# A minibinder's interface with 5-formyltetrahydrofolate cyclo-ligase

The starting design was a 66-residue minibinder that rested its third and fourth helices against 5-formyltetrahydrofolate cyclo-ligase from Eubacteriales. All structures and binding effects described here were predicted by computer, not measured in a laboratory.

Target sequence: MGISVTSKADLRKKVLELRKNLTEEETAGWDQAICQKIKNLGLEKQYGTIYCYISVRGETGTEALIRWYLEQGLKVAVPRVKGREMAFYYIDCFEDLEPGCFGIPEPKKSCMTAEETDAPVIVPGVAFSERFERTGYGAGYYDRFFEKEPQHRKIAICYDFQIAEAIAVDQYDVLMDQIITPGRELSRL

Starting binder: SAEALLRKYGSGELAEKAIEKLRENADDPILAENFADALESLVEEDGMPADEAIRIIMNLLFPGWQ

Predicted complex (target, then binder):
């Protein structure tokens, strides 16, 4: 269902409430569909590295996608935050992760920083729009990251109910290049 | 504890709001633990001003709190 435009805060509340009622059976099928659509993009034939978040409960799952890209020989980099900043670090396997400060697994300090400023990035969020607008949790890590490294291909993934017609954004908010859901593939590319 | 750290570091009104949210979610003790861990990491390890750290954590753990 589309969600009418309201403040970012109200939109987050509405979407997060809908996410609470999801079953593992529902999300497993949706995650698989999204994963297959992303694989069909052929990123491993176009790029040497993919940047991808480590999903936590309620987010579109990324574990299967990450494992598959590692099996294809693609480098995978995952985020770690420090202060206000976020950077991406290579992993070879999930054992390169450790518990992070927000309850999100993050790459160990020994992991090397990824410096490919044009790698495709799999982008999480709370809501996205048909105009490629994004709102996350309100901490601004992805917006600041893309302001500093604007050349990345920005591939958002989410469930269909997270798509609104429009989201009120300001000059610091970054648009996505693509949005992939179980039912849709939206692209500005 | 998360409440103790909030009283130690946070300004009164912000600390009280954060404590209110933790108490509203007291049935999830992992949430309070993550809050405390995040607050110590941002303030003590990274040197972030405490109220800034608290707002970041509130946005991530209690989206829409404001």
């Amino acid at each position: 269902m589309g969600i009418s435009v309201t403040s970012k805060a109200d939109l987050r509340k509405k979407v997060l409430e809908l996410r609470k009622n999801l079953t593992e059976e529902e999300t497993a099928g949706w995650d698989q569909a999204i994963c297959q659509k992303i694989k069909n993009l052929g990123l491993e034939k176009q790029y040497g590295t993919i940047y991808c978040y480590i999903s936590v409960r309620g987010e579109t799952g990324t574990e299967a996608l990450i494992r598959w890209y590692l099996e294809q020989g693609l480098k995978v980099a995952v985020p770690r935050v420090k202060g206000r900043e976020m950077a991406f670090y290579y992993i070879d396997c999930f054992e390169d992760l450790e518990p992070g400060c927000f309850g999100i697994p993050e790459p160990k300090k020994s992991c090397m920083t990824a410096e490919e400023t044009d790698a495709p990035v799999i982008v999480p969020g709370v809501a996205f729009s048909e105009r490629f607008e994004r709102t996350g949790y309100g901490a601004g890590y992805y917006d600041r990251f893309f302001e500093k490294e604007p050349q990345h291909r920005k591939i958002a993934i989410c469930y269909d109910f997270q798509i609104a017609e429009a989201i009120a954004v300001d000059q610091y908010d970054v648009l996505m290049d693509q949005i992939i859901t179980p039912g849709r593939e939206l692209s500005r590319l | 504890s998360a409440e103790a750290l909030l009283r130690k570091y946070g300004s009164g009104e912000l600390a009280e709001k954060a404590i209110e949210k933790l108490r509203e979610n007291a049935d999830d003790p992992i949430l309070a633990e993550n809050f405390a861990d995040a607050l110590e990491s941002l303030v003590e390890e990274d040197g972030m001003p405490a109220d800034e750290a608290i707002r970041i954590i509130m946005n991530l753990l209690f989206p829409g709190w404001q």

The binder's Ala38, Leu42, Ile56 and Leu60 gathered around Phe102, in a target loop. To one side, the binder's Asp46 and Glu52 formed salt bridges with the target's Lys82 and Arg84, respectively. Near the binder's C-terminus, Asn59 hydrogen-bonded to the backbone of target Gly138, and Pro63 lay against target Leu16 and Tyr137.

Each round made one substitution in the template, meaning the best binder so far.

## The helices around target Phe102

Round 1 put isoleucine in place of Leu60, on helix 4, and the predicted interaction with the target benefited. Isoleucine kept leucine's contacts with target Phe102 and Ala139 but gave up Tyr137, while binder Asn34 came against Phe102. The two side chains are isomers, so the gain probably reflected shape. Ile60 was carried forward.

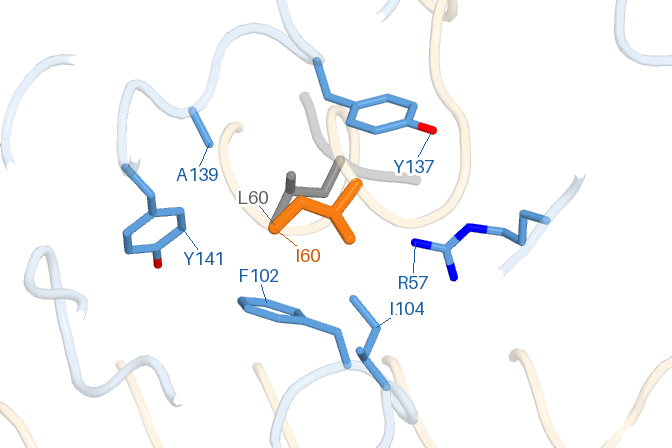
Isoleucine (orange) in place of Leu60 (gray), with target residues in blue, including Phe102, Tyr137 and Ala139. The close-ups each come from a single predicted structure, whose polar contacts are dashed; the text follows the consensus of the predictions, so the two can differ.

When round 2 introduced phenylalanine in place of Ile60, the modelled complex was weaker. The ring still met target Phe102 and reached Ile104, but lost Ala139, suggesting that it fitted this spot less well than the compact, branched side chain. Ile60 stayed.

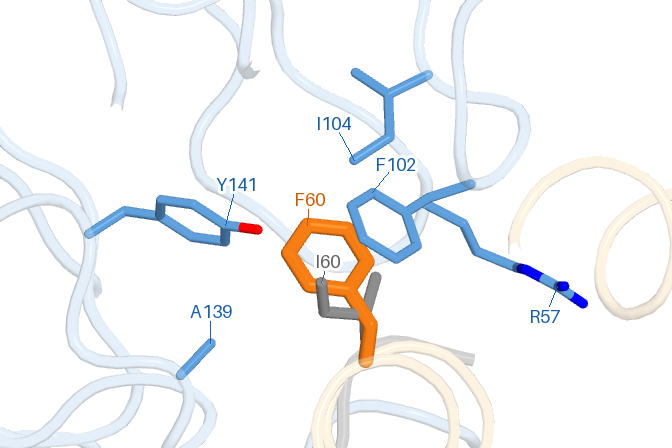
Phenylalanine in place of Ile60, near target Phe102, Ile104 and Ala139.

In round 3, the variant with serine in place of Ala38, on helix 3, was predicted to engage the target more strongly than the template did. Alanine had simply rested against target Phe102, whereas serine hydrogen-bonded to its backbone. That apparently outweighed the loss of binder Asn59's bond to target Gly138 and of binder Ile60's contact with target Ala139. Ser38 joined the template.

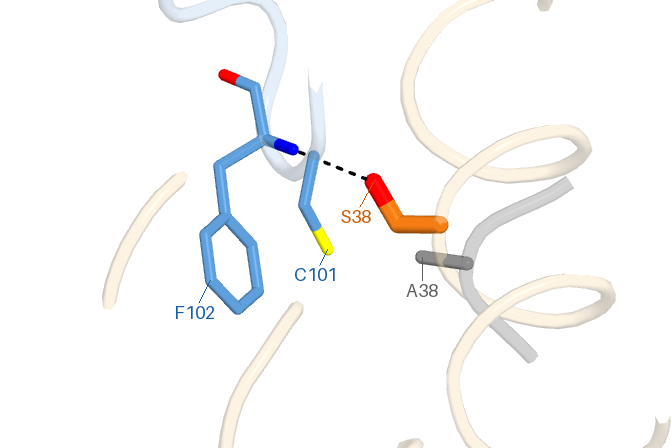
Serine in place of Ala38, beside target Cys101 and Phe102.

## Target Arg84 and the Phe102 loop

Following round 4's substitution, lysine in place of Glu52 on helix 4, the binder was predicted to bind far more weakly. Glutamate had paired with target Arg84, and the variant could not be placed reliably on the target. Reversing the charge probably turned attraction into repulsion. Glu52 was retained.

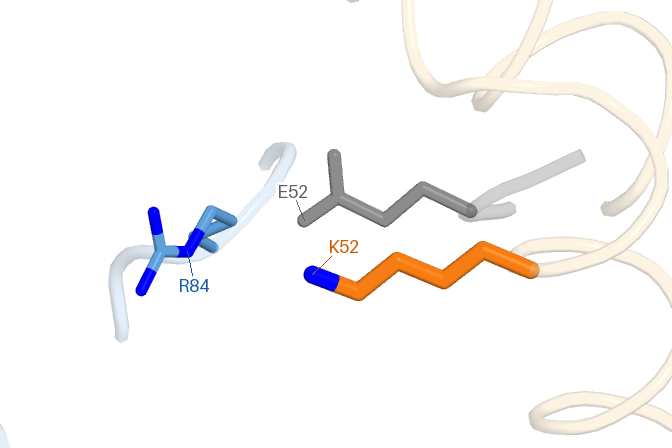
Lysine in place of Glu52, with target Arg84.

Round 5 put leucine in place of Ser38, and the computed interaction suffered badly. No dependable bound arrangement emerged. Leucine's side chain cannot make serine's hydrogen bond to the backbone of target Phe102, and it was probably too bulky for a site that had accommodated alanine. Ser38 stayed.

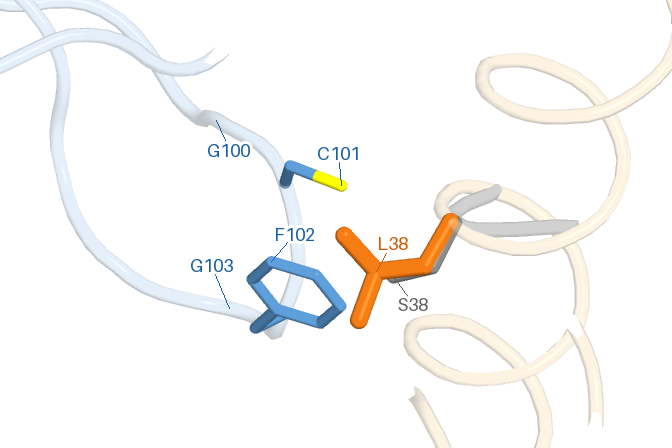
Leucine in place of Ser38, laid onto the template's pose beside target Gly100 through Gly103.

With threonine in place of Ile57 on helix 4, in round 6, the predicted complex was weaker. Isoleucine had pressed against target Phe102, while threonine only grazed it. Both branch near the backbone, but threonine is shorter and polar, and so was likely a poorer partner for the ring. Ile57 was kept.

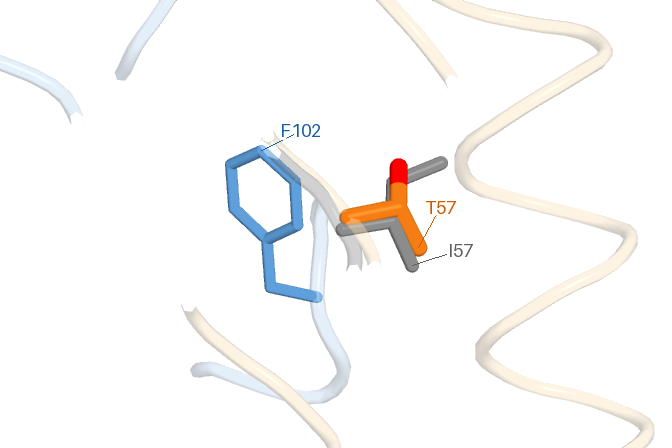
Threonine in place of Ile57, with target Phe102.

The round 7 variant, with isoleucine in place of Glu52, was predicted to engage the target much less strongly than the template did. Without the carboxylate that paired with target Arg84, the binder's placement became uncertain. Because a neutral residue was also very costly, losing the salt bridge could explain both results at this position, even without repulsion. Glu52 remained.

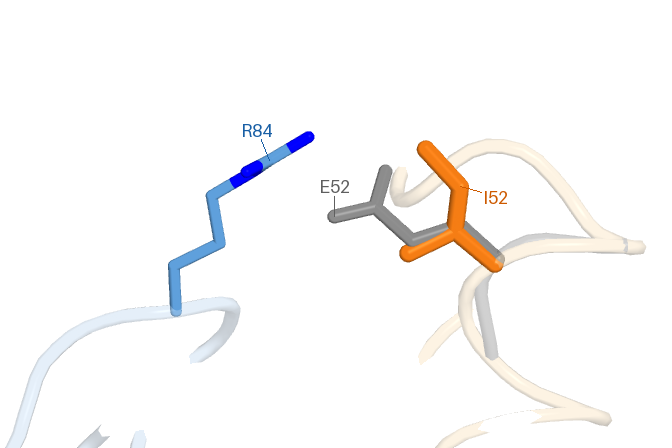
Isoleucine in place of Glu52, laid onto the template's pose near target Arg84.

## The binder's tail and helix 4

After round 8 put valine in place of Pro63, in the loop beyond helix 4, predicted binding was weaker. Valine kept the contacts with target Leu16 and Tyr137 and added Arg12, so contacts did not explain the decline. Proline restricts the backbone and may have held the loop in a useful shape. Pro63 stayed.

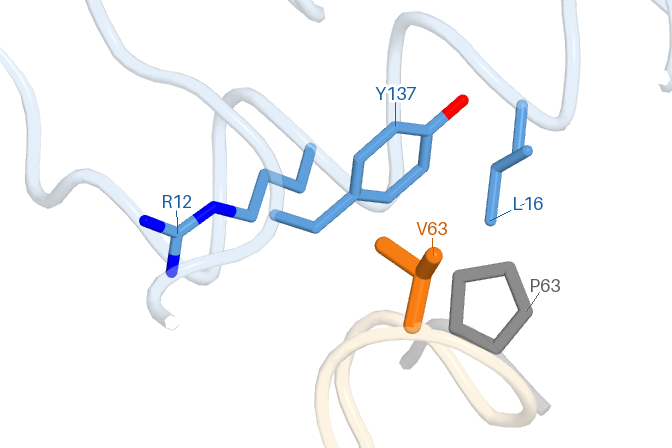
Valine in place of Pro63, with target Arg12, Leu16 and Tyr137.

Round 9 tried leucine in place of Gln66, the binder's C-terminal residue, and the modelled interaction suffered. Both residues merely brushed target Lys13, leaving no clear cause at the interface. The template kept Gln66.

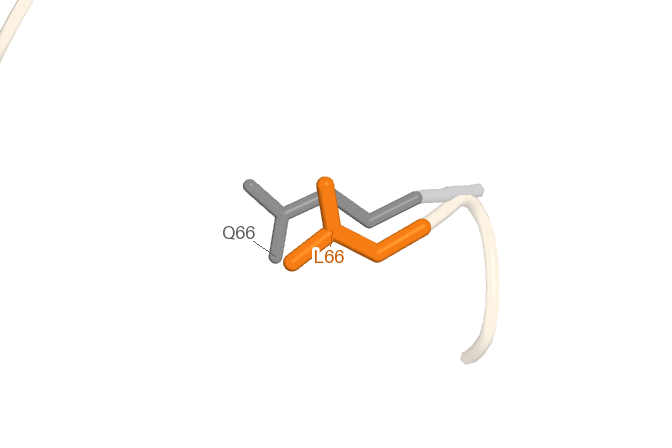
Leucine in place of Gln66, with no target residue near enough to be drawn.

When round 10 introduced leucine in place of Asn59, on helix 4, the predicted complex was tighter. Asparagine had lost its hydrogen bond in round 3 and only skimmed target Tyr137 and Gly138. Leucine settled against Gly138. Glycine leaves its backbone accessible, and covering it with a nonpolar group plausibly did more than an amide lacking a target partner. Leu59 was carried forward.

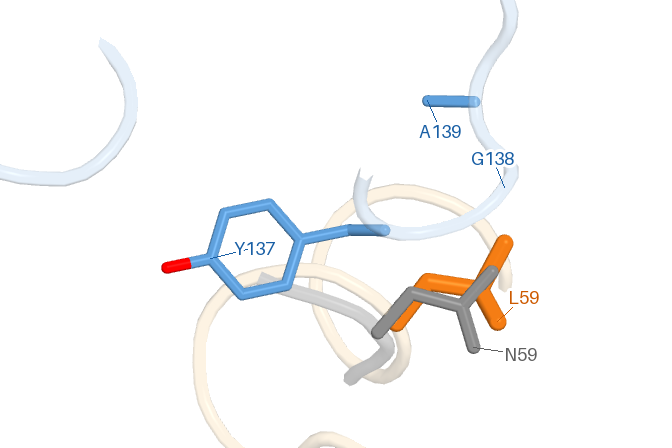
Leucine in place of Asn59, beside target Tyr137, Gly138 and Ala139.

In round 11, the variant with lysine in place of Ile57 was predicted to engage the target far less strongly than the template did. Isoleucine had leaned on target Phe102, but no trustworthy placement was found with lysine. Burying a charge is expensive, and this result, with the milder loss from threonine, suggested a need for a hydrophobic residue. Ile57 remained.

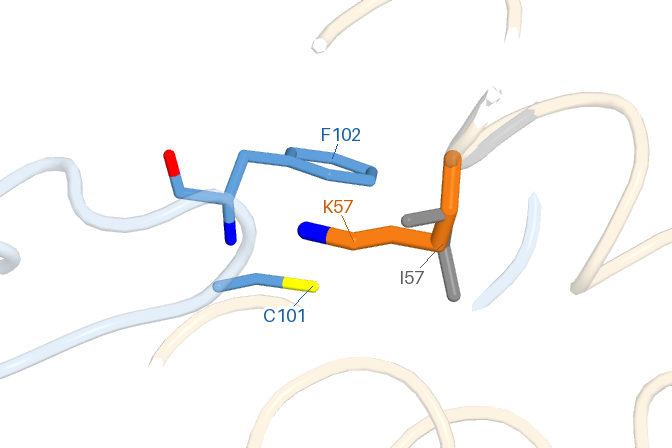
Lysine in place of Ile57, laid onto the template's pose near target Cys101 and Phe102.

Round 12 again put valine in place of Pro63, now alongside Leu59, and the binder was predicted to bind much more weakly. Both residues touched target Leu16 and Tyr137, so contacts again offered no explanation. The larger penalty suggested that a substitution's cost can depend on the surrounding sequence. Pro63 was retained.

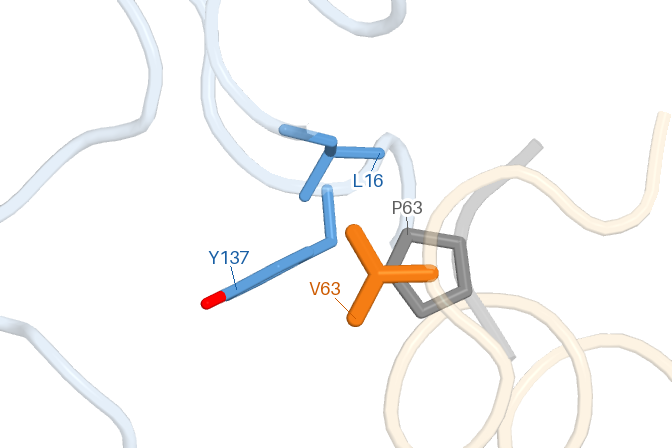
Valine in place of Pro63, with target Leu16 and Tyr137.

Round 13 put alanine in place of Ile60, and the computed interaction suffered severely. In this template, isoleucine touched target Phe102 and Tyr137, while the variant had no well-defined position on the target. A lone methyl group probably left too much space unfilled beside those rings. Ile60 stayed.

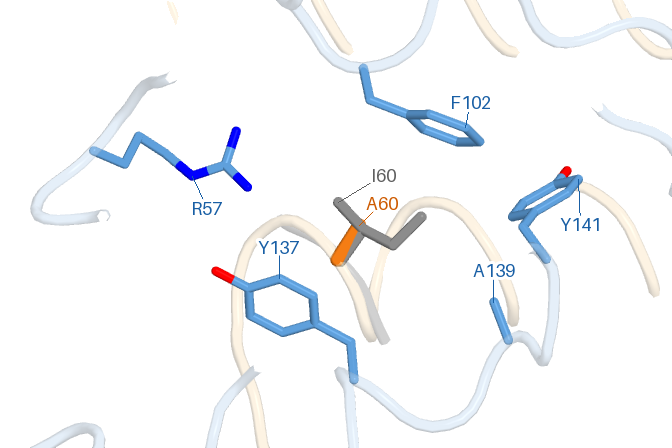
Alanine in place of Ile60, laid onto the template's pose near target Phe102, Tyr137 and Ala139.

With tyrosine in place of Ile60, in round 14, the modelled complex was about as tight as before. Tyrosine kept target Phe102 and Tyr137 and added Ile104, Ala139 and Tyr141, while binder Leu59 also reached Ala139. The cost of accommodating a large ring with a polar tip may have offset the wider contact. Phenylalanine had been tried in an earlier template, so the two rounds did not isolate the hydroxyl's effect. Ile60 was kept.

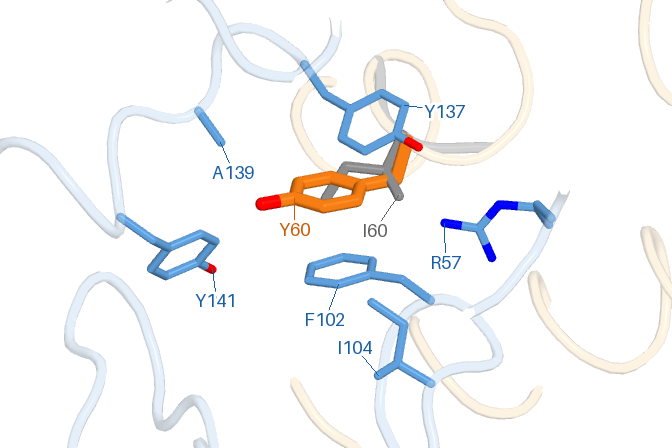
Tyrosine in place of Ile60, among target Phe102, Ile104, Tyr137, Ala139 and Tyr141.

## Helix 3 and the target's strands

The round 15 variant, with phenylalanine in place of Leu42 on helix 3, was predicted to engage the target less strongly than the template did. The ring retained target Gly83, Cys101 and Phe102 and added Val81. Elsewhere, binder Asn34 gained contact with Phe102 while binder Ile57 lost it, so the extra bulk may have shifted the hydrophobic cluster. Leu42 stayed.

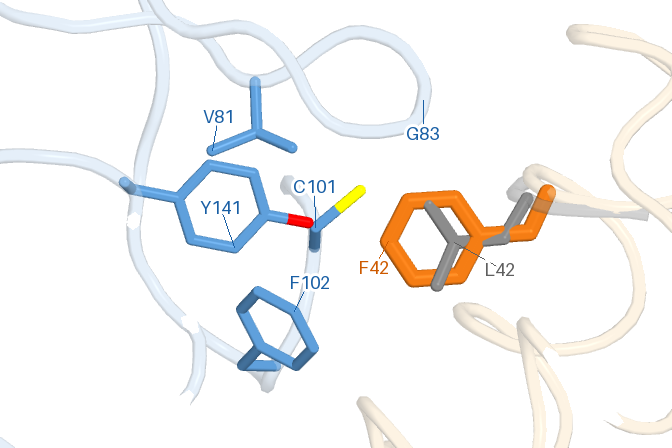
Phenylalanine in place of Leu42, near target Val81, Gly83, Cys101 and Phe102.

Following round 16's substitution, arginine in place of Ser41 on helix 3, the binder was predicted to bind more strongly. Serine had scarcely reached target Cys101. The much longer arginine formed a salt bridge with target Glu106 and a hydrogen bond to the backbone of target Val81. These apparently outweighed the nearby positive charge of target Arg80. Arg41 entered the template.

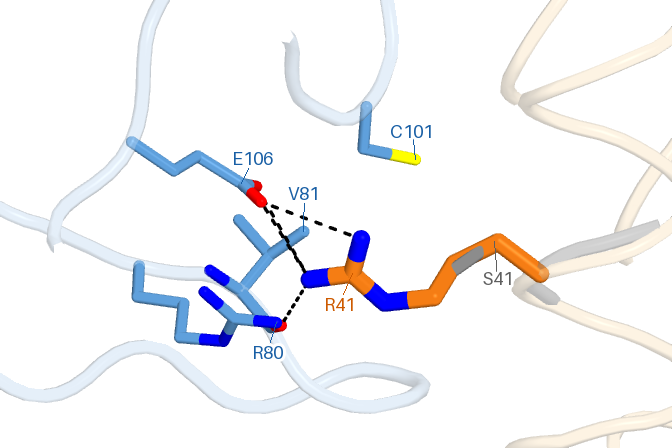
Arginine in place of Ser41, with target Arg80, Val81, Cys101 and Glu106.

Round 17 put asparagine in place of Ser38, and the predicted interaction suffered greatly. Asparagine still touched target Phe102 and hydrogen-bonded to its backbone, and it also met Cys101. However, binder Asn34 lost target Gly103, and binder Leu42 lost target Cys101. The larger side chain may have pushed the helix away, which would also fit the result with leucine here. Ser38 remained.

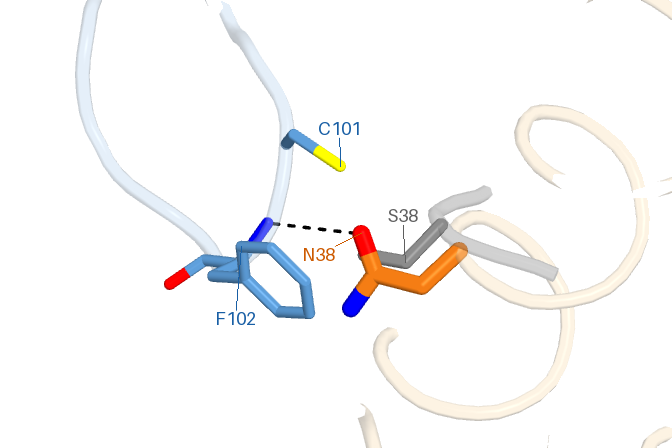
Asparagine in place of Ser38, beside target Cys101 and Phe102.

When round 18 introduced methionine in place of Arg41, the computed complex was far weaker. Methionine lay against target Gly100 and Cys101 but made neither of arginine's bonds to Val81 and Glu106, and binder Leu59 lost contact with target Gly138. A long side chain without the charged, hydrogen-bonding tip appeared insufficient. Arg41 was kept.

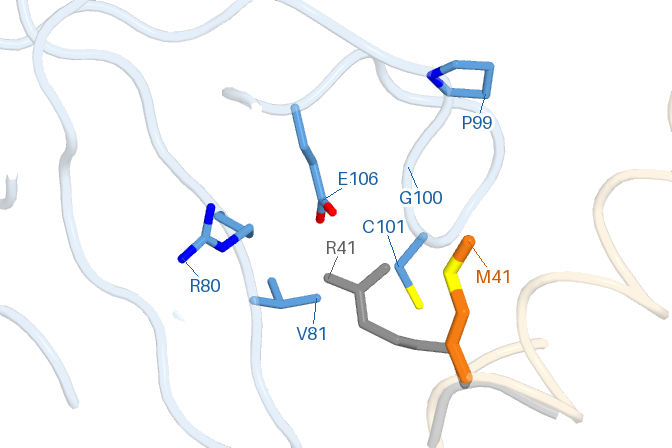
Methionine in place of Arg41, near target Val81, Gly100, Cys101 and Glu106.

## The interface as a whole

The best design was the round 16 variant, which carried Ser38, Arg41, Leu59 and Ile60. It ranked far above the starting design in predicted binding, and its interface was modelled with confidence.

Final binder: SAEALLRKYGSGELAEKAIEKLRENADDPILAENFADSLERLVEEDGMPADEAIRIIMLILFPGWQ

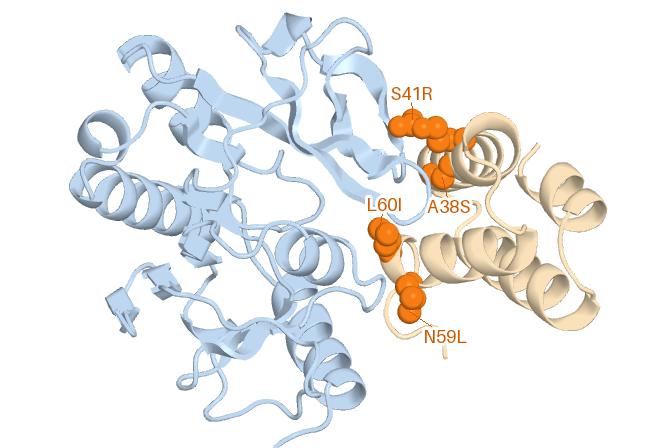
The whole final complex, with the target in pale blue, the binder in pale orange and the side chains that differ from the start as orange spheres.

The predictions favored a binder that surrounded target Phe102 with branched aliphatic side chains: Leu42, Ile57 and Ile60, supported by Ile56 and Leu61, which were never varied. Beside this cluster, they favored a small hydrogen-bond donor, serine, at binder position 38, and a nonpolar leucine at 59 against target Gly138. They also favored complementary charges, with binder Arg41 facing target Glu106 and binder Glu52 facing target Arg84. In the tail, Pro63 was preferred against target Leu16 and Tyr137.

The changes to avoid, judging by the largest predicted losses, were enlarging binder residue 38 beyond serine, removing the charge at 41 or 52, placing lysine at 57, shrinking 60 to alanine and exchanging proline for valine at 63. Phenylalanine at 42 or 60, threonine at 57 and leucine at 66 carried smaller penalties. Touching more of the target was not enough by itself: the predictions favored side chains whose size, shape and charge suited the surface opposite them.